A binder for this site on a phage envelope protein from Flavobacteriaceae has to satisfy two kinds of chemistry at once. Aromatic and aliphatic side chains offer surface to bury, but they lie among acids, amides and exposed backbone that need hydrogen-bond partners once water is displaced. All structures and binding effects described here are predicted by computation, not measured.

Target sequence: MFTIEQIKEAHAKVQTGADFPNYIQDLIILGVKGYDTFINDGHVEYYGVNNYVVTSDEKYDVITVAPTANKERFIEFLVQHQEGQTDYLTFCNQAAQCGIAKWRVDIIEMTCTYLDQEEHEILIEKIPD

Starting nanobody (VHH): QVQLQESGGGLVAAGGSLRLSCAASGNVSDILITGWYRQAPGKERELVASISRTDYAKYADSVKGRFTISRDNAKNTVYLAMASLKPEDTAVYYCAAATRRFGDFGVRSERDFDYWGQGTQVTVSS

In silico complex, binder last:
Amino acid sequence: MFTIEQIKEAHAKVQTGADFPNYIQDLIILGVKGYDTFINDGHVEYYGVNNYVVTSDEKYDVITVAPTANKERFIEFLVQHQEGQTDYLTFCNQAAQCGIAKWRVDIIEMTCTYLDQEEHEILIEKIPD
Amino acid sequence: QVQLQESGGGLVAAGGSLRLSCAASGNVSDILITGWYRQAPGKERELVASISRTDYAKYADSVKGRFTISRDNAKNTVYLAMASLKPEDTAVYYCAAATRRFGDFGVRSERDFDYWGQGTQVTVSS
């Protein structure tokens, strides 16, 4: 079963989004089925078969996630971030303000789903091949 | 899936002006950012300016105040208006588009641009 150390080794090769397809292939080889990134502190849960899960360390001090999702506002912040207007922590704070609790990458379906605190699917993006 | 065609290059005297055009066709709704890169002989290709689908524009320090990037959504065309041209601006200018996006992965480097035009020569004489 894969370890956090193996995932860190794979992730260390990622410098930009253009490296993501190779990262996904590394995760597939390791047996990772997907992962959840939690907005409140930045930790990641990586899951595999048979309910296997490994968890990364938190990446920043806890931020408060709003109780109600605002999809339209979130899409604006997401696009601004993807255009390079904001750094990662700024984007995470904006997502939290919009009620996004986590995003889920599903490697089988090749989707990125943004979820609120009640696990409602607020937005789904297709991950490009 | 996206094709880019540059036009508007040529020879111009120092201090002069040119306007480059980049016409996009194909799956143009996929474009998040269109950028102008340039490459002088023997130099690395460098970003000159970029503009997003939401009209967020960025400029290299070397051209700020002299170049203006804009878009015409109706024509699927991005323009680079170049004023106060200097011999140092001599290069092949390339239009590039970034279409890949998801999650926290955005456009941060040349490698994130997945479609490129053939280039148009700009020569600034002294």
């Amino acid at each position: 079963m894969f370890t956090i150390e193996q995932i860190k080794e794979a992730h260390a090769k990622v410098q930009t989004g253009a490296d993501f397809p190779n990262y996904i292939q590394d995760l597939i080889i390791l047996g990772v089925k997907g992962y959840d990134t939690f907005i409140n502190d930045g930790h990641v849960e990586y899951y595999g078969v048979n309910n296997y899960v490994v968890t990364s360390d938190e990446k920043y001090d806890v931020i408060t996630v709003a109780p109600t999702a605002n999809k339209e506002r979130f899409i604006e912040f997401l696009v601004q971030h993807q255009e390079g207007q904001t750094d990662y922590l700024t984007f995470c704070n904006q997502a939290a303000q919009c009620g996004i609790a986590k995003w889920r990458v599903d490697i089988i379906e090749m989707t990125c789903t943004y979820l609120d605190q009640e696990e409602h699917e607020i937005l789904i993006e297709k991950i490009p091949d | 899936q996206v094709q880019l065609q540059e036009s508007g290059g040529g020879l111009v005297a120092a201090g002069g002006s040119l306007r480059l055009s980049c016409a996009a066709s194909g799956n143009v709704s996929d474009i998040l950012i269109t950028g102008w890169y340039r490459q002088a002989p023997g130099k690395e290709r460098e970003l000159v300016a970029s503009i997003s689908r939401t009209d967020y524009a960025k400029y290299a320090d070397s051209v700020k105040g002299r170049f203006t990037i804009s878009r015409d959504n109706a024509k699927n065309t991005v323009y680079l208006a170049m004023a106060s041209l200097k011999p140092e601006d001599t290069a092949v200018y390339y239009c590039a588009a970034a279409t890949r996006r998801f999650g926290d992965f955005g456009v941060r480097s040349e490698r994130d641009f997945d479609y490129w035009g053939q280039g148009t020569q700009v020569t600034v004489s002294s």

Numbering is sequential along each chain rather than by an antibody scheme. Target residues are always marked as such, and all others belong to the nanobody. Initially, CDR3 makes most of the contacts, while CDR1 and CDR2 sit against the target's Gln82, Glu83 and Gln85. Each round mutates the incumbent, the best design so far.

Round 1 combines Tyr56Phe in CDR2 with Val107Thr in CDR3 and ranks far worse. Tyr56 lies against target Gln85, and Val107 pairs backbone to backbone with target Gln82. The variant has no reliable predicted pose, so neither the lost hydroxyl nor the added one can be singled out.

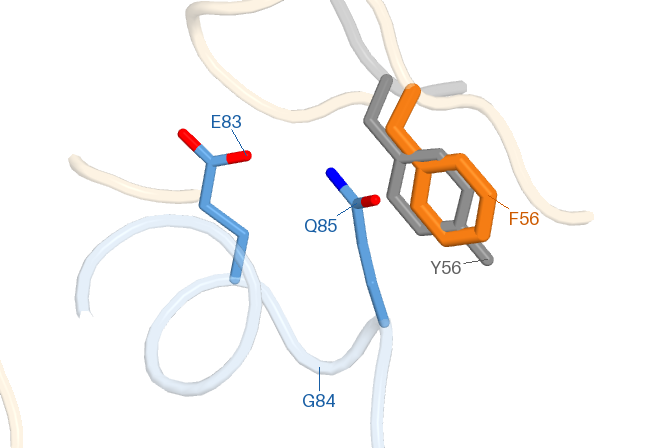
Tyr56Phe near target Glu83, Gly84 and Gln85, with the old side chain gray, the new one orange and target residues blue. Only one of the repeated predictions is pictured each time, with dashes for its possible hydrogen bonds; the description keeps to bonds found in a majority of the models.

In round 2, Arg101Tyr in CDR3 makes the nanobody far less likely to bind, by the model. Arg101 rests on target Gln82, whereas the tyrosine variant cannot be placed with confidence. A rigid ring may be a poor substitute for a flexible, charged chain here.

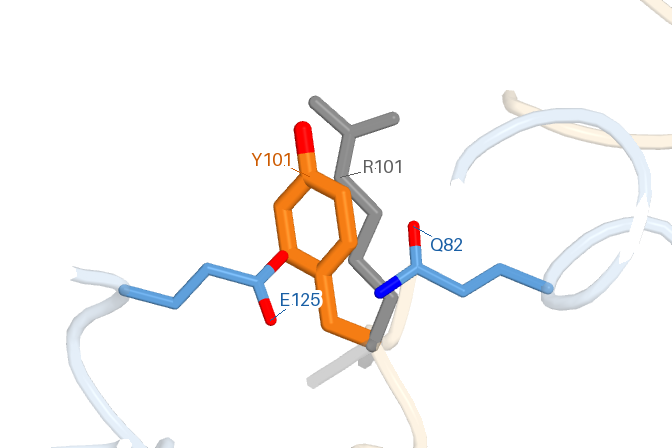
Arg101Tyr near target Gln82 and Glu125.

Round 3, Thr99Ile in CDR3, ranks far worse. Neither residue touches the target consistently, but Arg101 loses its packing on target Gln82, which suggests an indirect effect on loop shape.

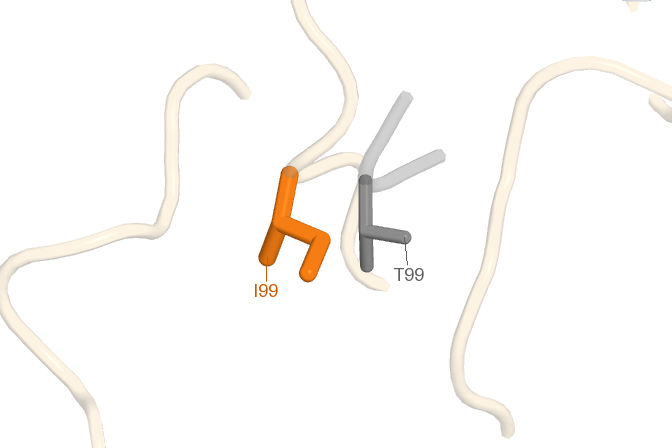
Thr99Ile, with no target residue close enough to draw.

Round 4 pairs Gly103Pro with Phe105Tyr, both in CDR3, and ranks better. The glycine backbone hydrogen-bonds to target Gln82, Tyr114 and Glu125; proline instead makes a backbone bond to target His81 and packs against target Trp103, Cys112 and Tyr114. Tyr105 keeps the contacts with target Gly17 and Phe20 and adds target Val14 and Thr16. Extra burial and a stiffer loop are plausible causes, though the credit cannot be divided. Both mutations enter the incumbent.

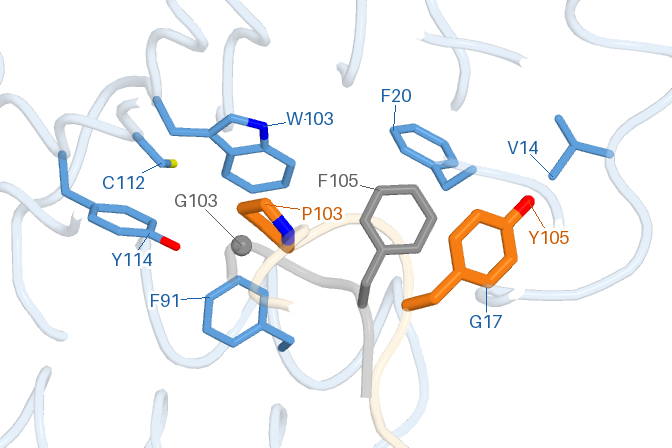
Gly103Pro and Phe105Tyr among target Val14, Gly17, Phe20, Trp103, Cys112 and Tyr114.

Phe102Tyr and Tyr105Leu, the CDR3 mutations of round 5, together rank worse. Position 102 stays on target Phe20 but trades target Ile24 and Ile127 for target Gly17, Pro21 and Pro128. Leu105 no longer reaches target Val14 or Thr16, perhaps because it covers less surface than a ring.

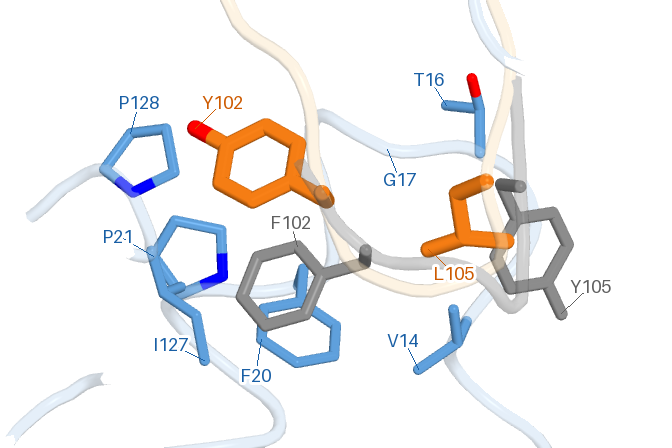
Phe102Tyr and Tyr105Leu near target Val14, Thr16, Phe20, Pro21 and Ile127.

Round 6 introduces Asp104Glu and the reversion Tyr105Phe, giving a design more likely to bind, by the model. Asp104 packs on target Phe20, whereas the longer glutamate lies against target Tyr88 and Trp103 and makes a backbone hydrogen bond to target His81. Phe105 retains the tyrosine's contacts, so the hydroxyl appears dispensable. Arg101 also gains a hydrogen bond to target Gln82. The pair is carried forward.

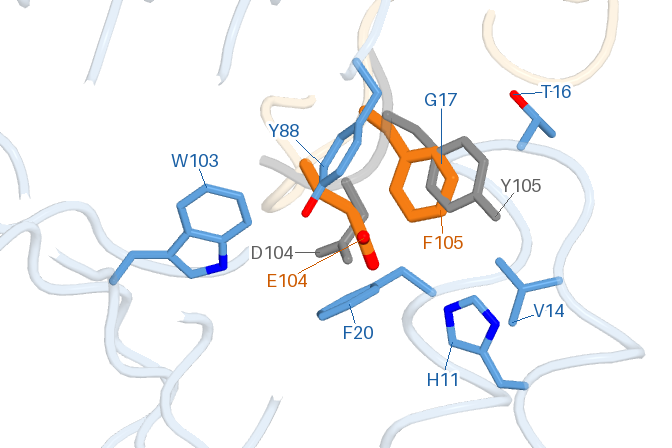
Asp104Glu and Tyr105Phe near target Val14, Thr16, Phe20, Tyr88 and Trp103.

With Thr54Ser in CDR2, round 7 ranks better. Serine preserves the hydrogen bond to target Glu83 and adds one to target Gln85, possibly because the hydroxyl turns more freely without the methyl group. This design becomes the incumbent.

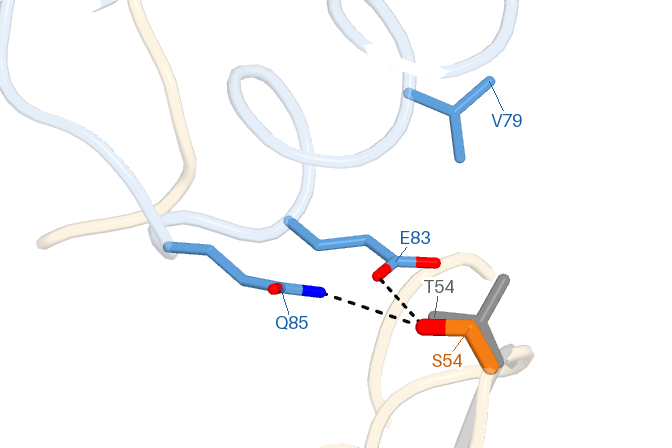
Thr54Ser near target Val79, Glu83 and Gln85.

Round 8 tests Arg100Trp in CDR3, which ranks far worse. Arginine rests on target Pro128; tryptophan also covers target Cys112, Glu125 and Ile127 and hydrogen-bonds to that glutamate. However, the pose shifts, breaking the hydrogen bonds from Ser54 to target Gln85 and from Arg101 to target Gln82. The local gain seems to cost the fit elsewhere.

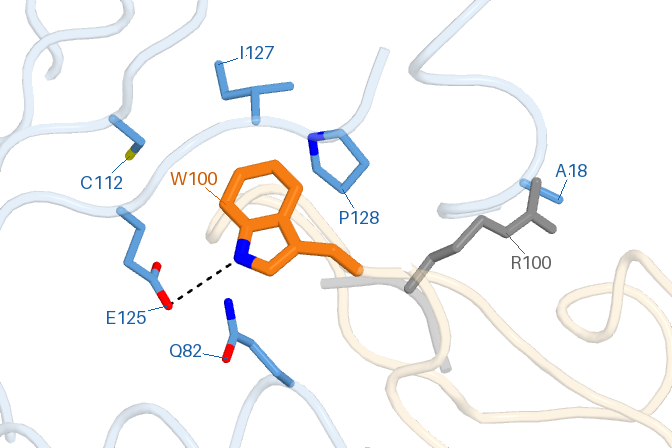
Arg100Trp near target Cys112, Glu125, Ile127 and Pro128.

Arg111Gly in CDR3, in round 9, leaves the design less likely to bind, by the model. The salt bridge to target Asp19 disappears, and glycine only grazes target Ala18. The nanobody moves and loses the same Ser54 and Arg101 bonds, suggesting that the charge pair helps to position it.

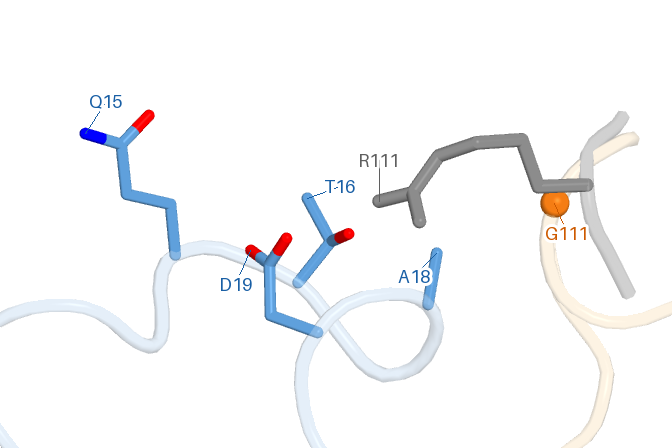
Arg111Gly near target Thr16, Ala18 and Asp19.

Round 10 joins Leu32Val in CDR1 to Arg100Trp and ranks far worse. Leucine and valine both merely brush target Gln82 and Glu83. Tryptophan repeats its contacts from round 8, again with a displaced pose and the same broken bonds.

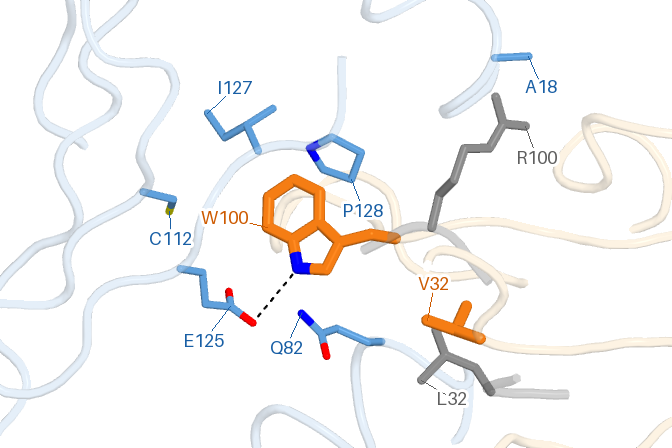
Leu32Val and Arg100Trp, with target Gln82, Cys112, Glu125, Ile127 and Pro128.

In round 11, Phe102Pro with Arg111Gly ranks worse. The incumbent's Phe102 spans target Gly17, Phe20, Pro21 and Pro128; proline keeps only the target's Phe20 and turns toward target Val105 and Ile127. In the altered pose, Gly111 makes backbone hydrogen bonds to target Thr16 and Ala18, but these apparently do not offset the lost ring and salt bridge.

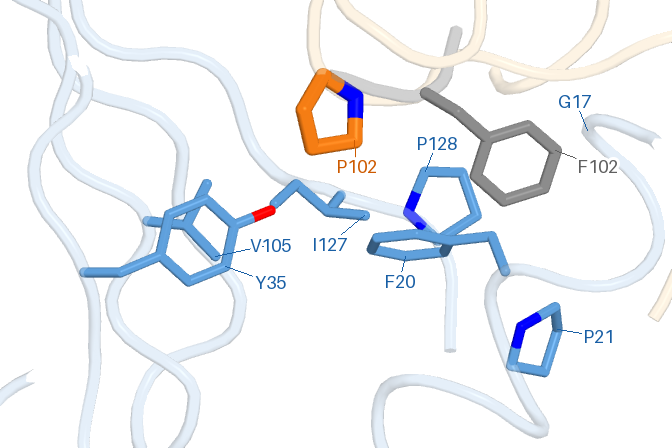
Phe102Pro near target Gly17, Phe20, Pro21, Val105 and Ile127.

Round 12 brings Gly106Glu to CDR3, and the design ranks far worse. Glycine lies just within reach of target His81, Gln82 and Gly84, and glutamate packs against them. The added contact may amount to crowding or an unpaired charge, or the loop may need glycine's backbone freedom.

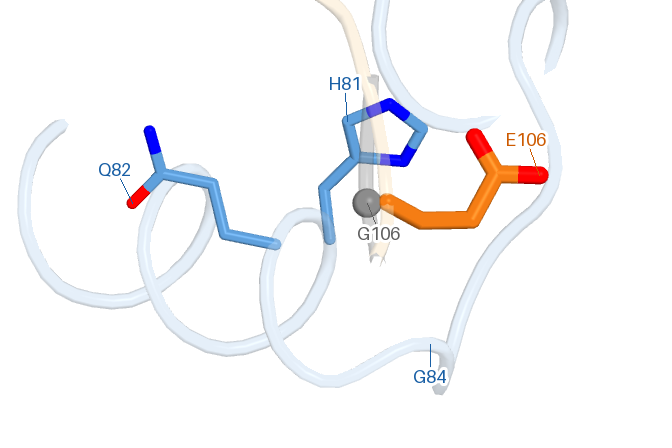
Gly106Glu beside target His81, Gln82 and Gly84.

Arg100Trp and Phe102Pro together, in round 13, are less likely to bind than the incumbent, by the model. Tryptophan adds target Phe20 to its earlier contacts, while proline packs only on that residue. The pose again changes. The setback is smaller than for Arg100Trp alone, perhaps because proline leaves room for the indole.

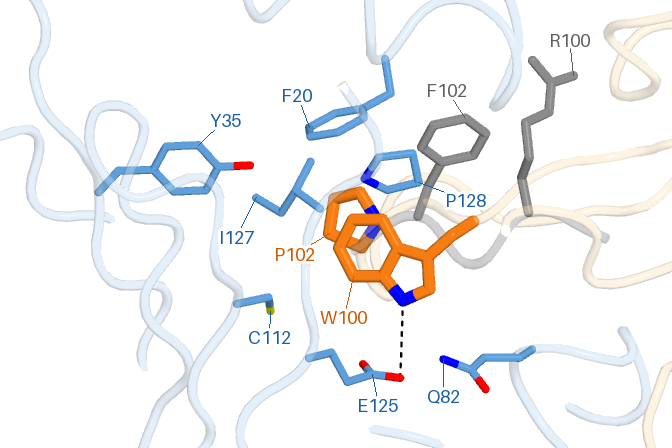
Arg100Trp and Phe102Pro near target Phe20, Cys112, Glu125, Ile127 and Pro128.

Round 14, Tyr56Asn with Phe102Leu, ranks far worse. Asparagine scarcely reaches target Gln85, where the tyrosine packs. Leucine keeps target Phe20 but leaves target Gly17, Pro21 and Pro128 for target Val105, Cys112 and Ile127, and the nanobody is repositioned. Either lost ring could be responsible.

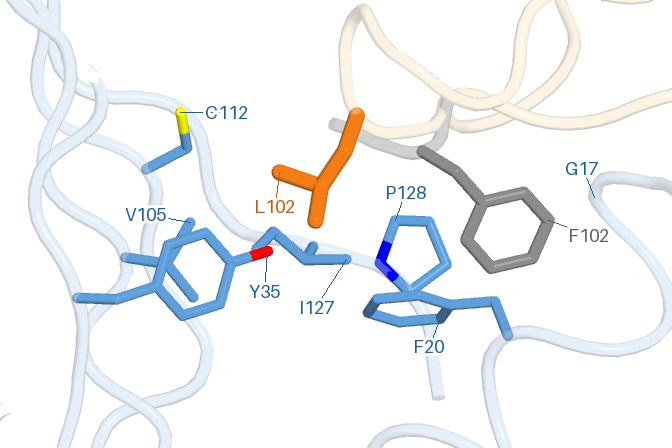
Phe102Leu near target Phe20, Val105, Cys112, Ile127 and Pro128.

Round 15 combines Arg100Ile and Phe102Val, and binding becomes far less likely, by the model. Isoleucine still meets target Pro128, but the short valine packs only on target Phe20 and Ile127. In the shifted pose, Arg53 in CDR2 forms a salt bridge to target Glu125, while the Ser54 and Arg101 bonds again break.

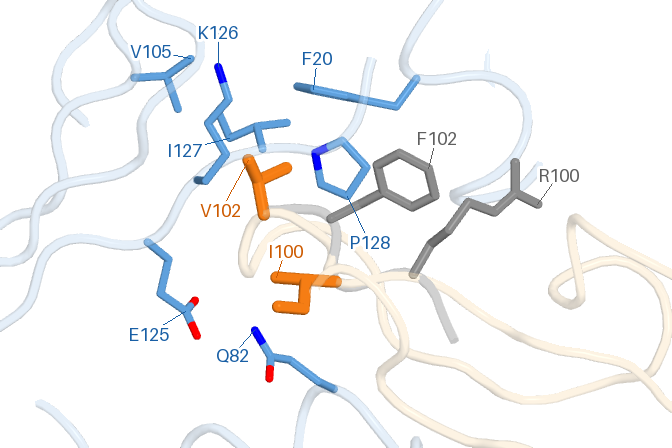
Arg100Ile and Phe102Val near target Phe20, Glu125, Ile127 and Pro128.

Phe102Pro alone, in round 16, ranks far worse. Proline takes up its round 11 contacts, and the pose moves, suggesting that phenylalanine's reach helps seat the loop. The fall is larger than when Arg111Gly or Arg100Trp accompanies it, so these effects do not simply add.

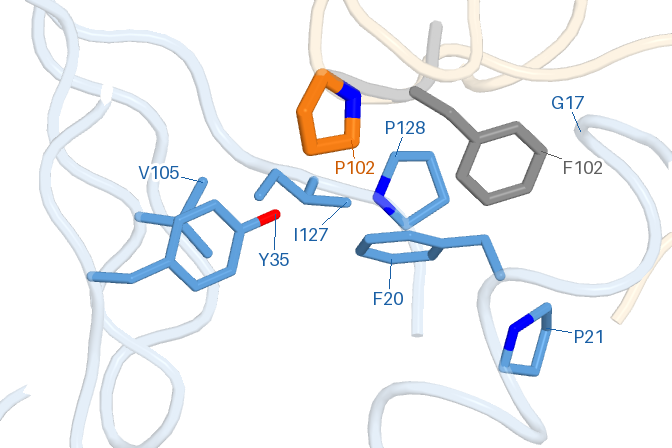
Phe102Pro with target Gly17, Phe20, Pro21, Val105, Ile127 and Pro128.

Round 17 makes Leu32Val on its own and ranks far worse. An already faint contact with target Gln82 and Glu83 shrinks to the glutamine alone, which hardly explains so large an effect. The Ser54 and Arg101 bonds are also lost, so leucine may support the neighboring loops.

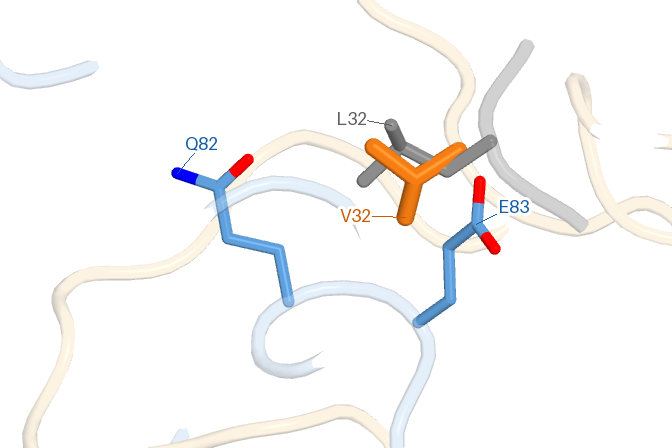
Leu32Val near target Gln82 and Glu83.

After Asp112Gln in CDR3, the round 18 design is far less likely to bind, by the model. Aspartate hydrogen-bonds to target Thr16 and the backbone of target Ala18, and the glutamine variant yields no dependable pose. A short carboxylate probably suits this start of a helix better than a longer, neutral amide.

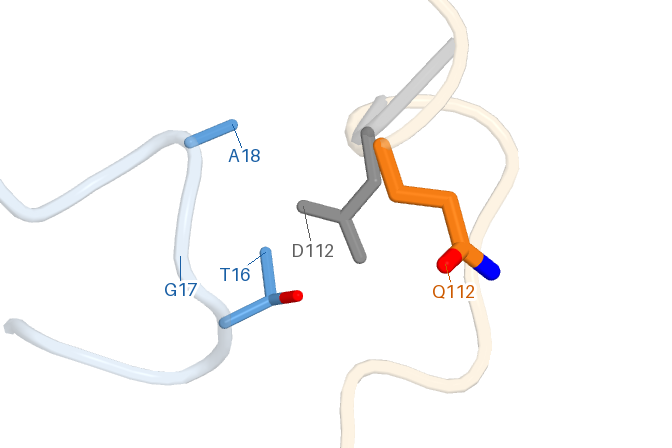
Asp112Gln, laid onto the earlier design's pose, near target Thr16, Gly17 and Ala18.

The best design overall comes from round 7 and carries Thr54Ser, Gly103Pro and Asp104Glu. It ranks far better than the starting nanobody, and its interface is predicted with confidence.

Final sequence: QVQLQESGGGLVAAGGSLRLSCAASGNVSDILITGWYRQAPGKERELVASISRSDYAKYADSVKGRFTISRDNAKNTVYLAMASLKPEDTAVYYCAAATRRFPEFGVRSERDFDYWGQGTQVTVSS

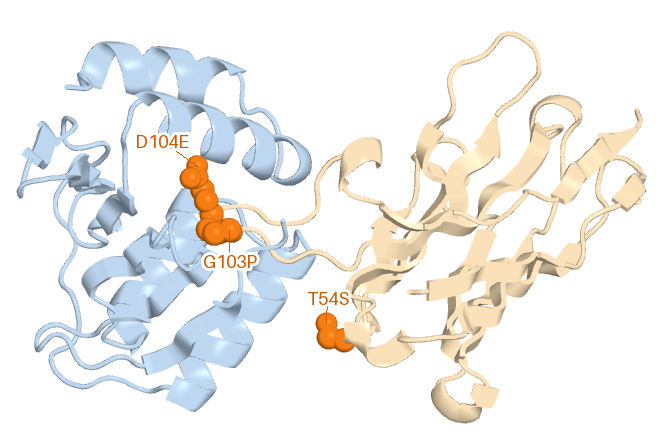
The final complex, with the target pale blue, the nanobody pale orange and side chains that differ from the start as orange spheres.

The predictions favor a nonpolar CDR3 core around target Phe20, with phenylalanine at 102, proline at 103 and an aromatic ring at 105. Beside it, glutamate at 104 lies on target Tyr88, although both it and the proline were introduced alongside other mutations. Polar anchors surround this core: Asp112 at target Thr16 and Ala18, Arg111 at target Asp19, Arg101 and the Val107 backbone at target Gln82, and Ser52 and Ser54 at target Glu83, with Ser54 also reaching target Gln85.

The predictions disfavor tryptophan at 100, smaller side chains at 102, glutamate in place of Gly106, and removal of the charges at 101, 111 or 112. Leu32 and Thr99 appear worth keeping despite little direct contact. Above all, added contacts in one place do not make a better design when the surrounding hydrogen bonds are lost.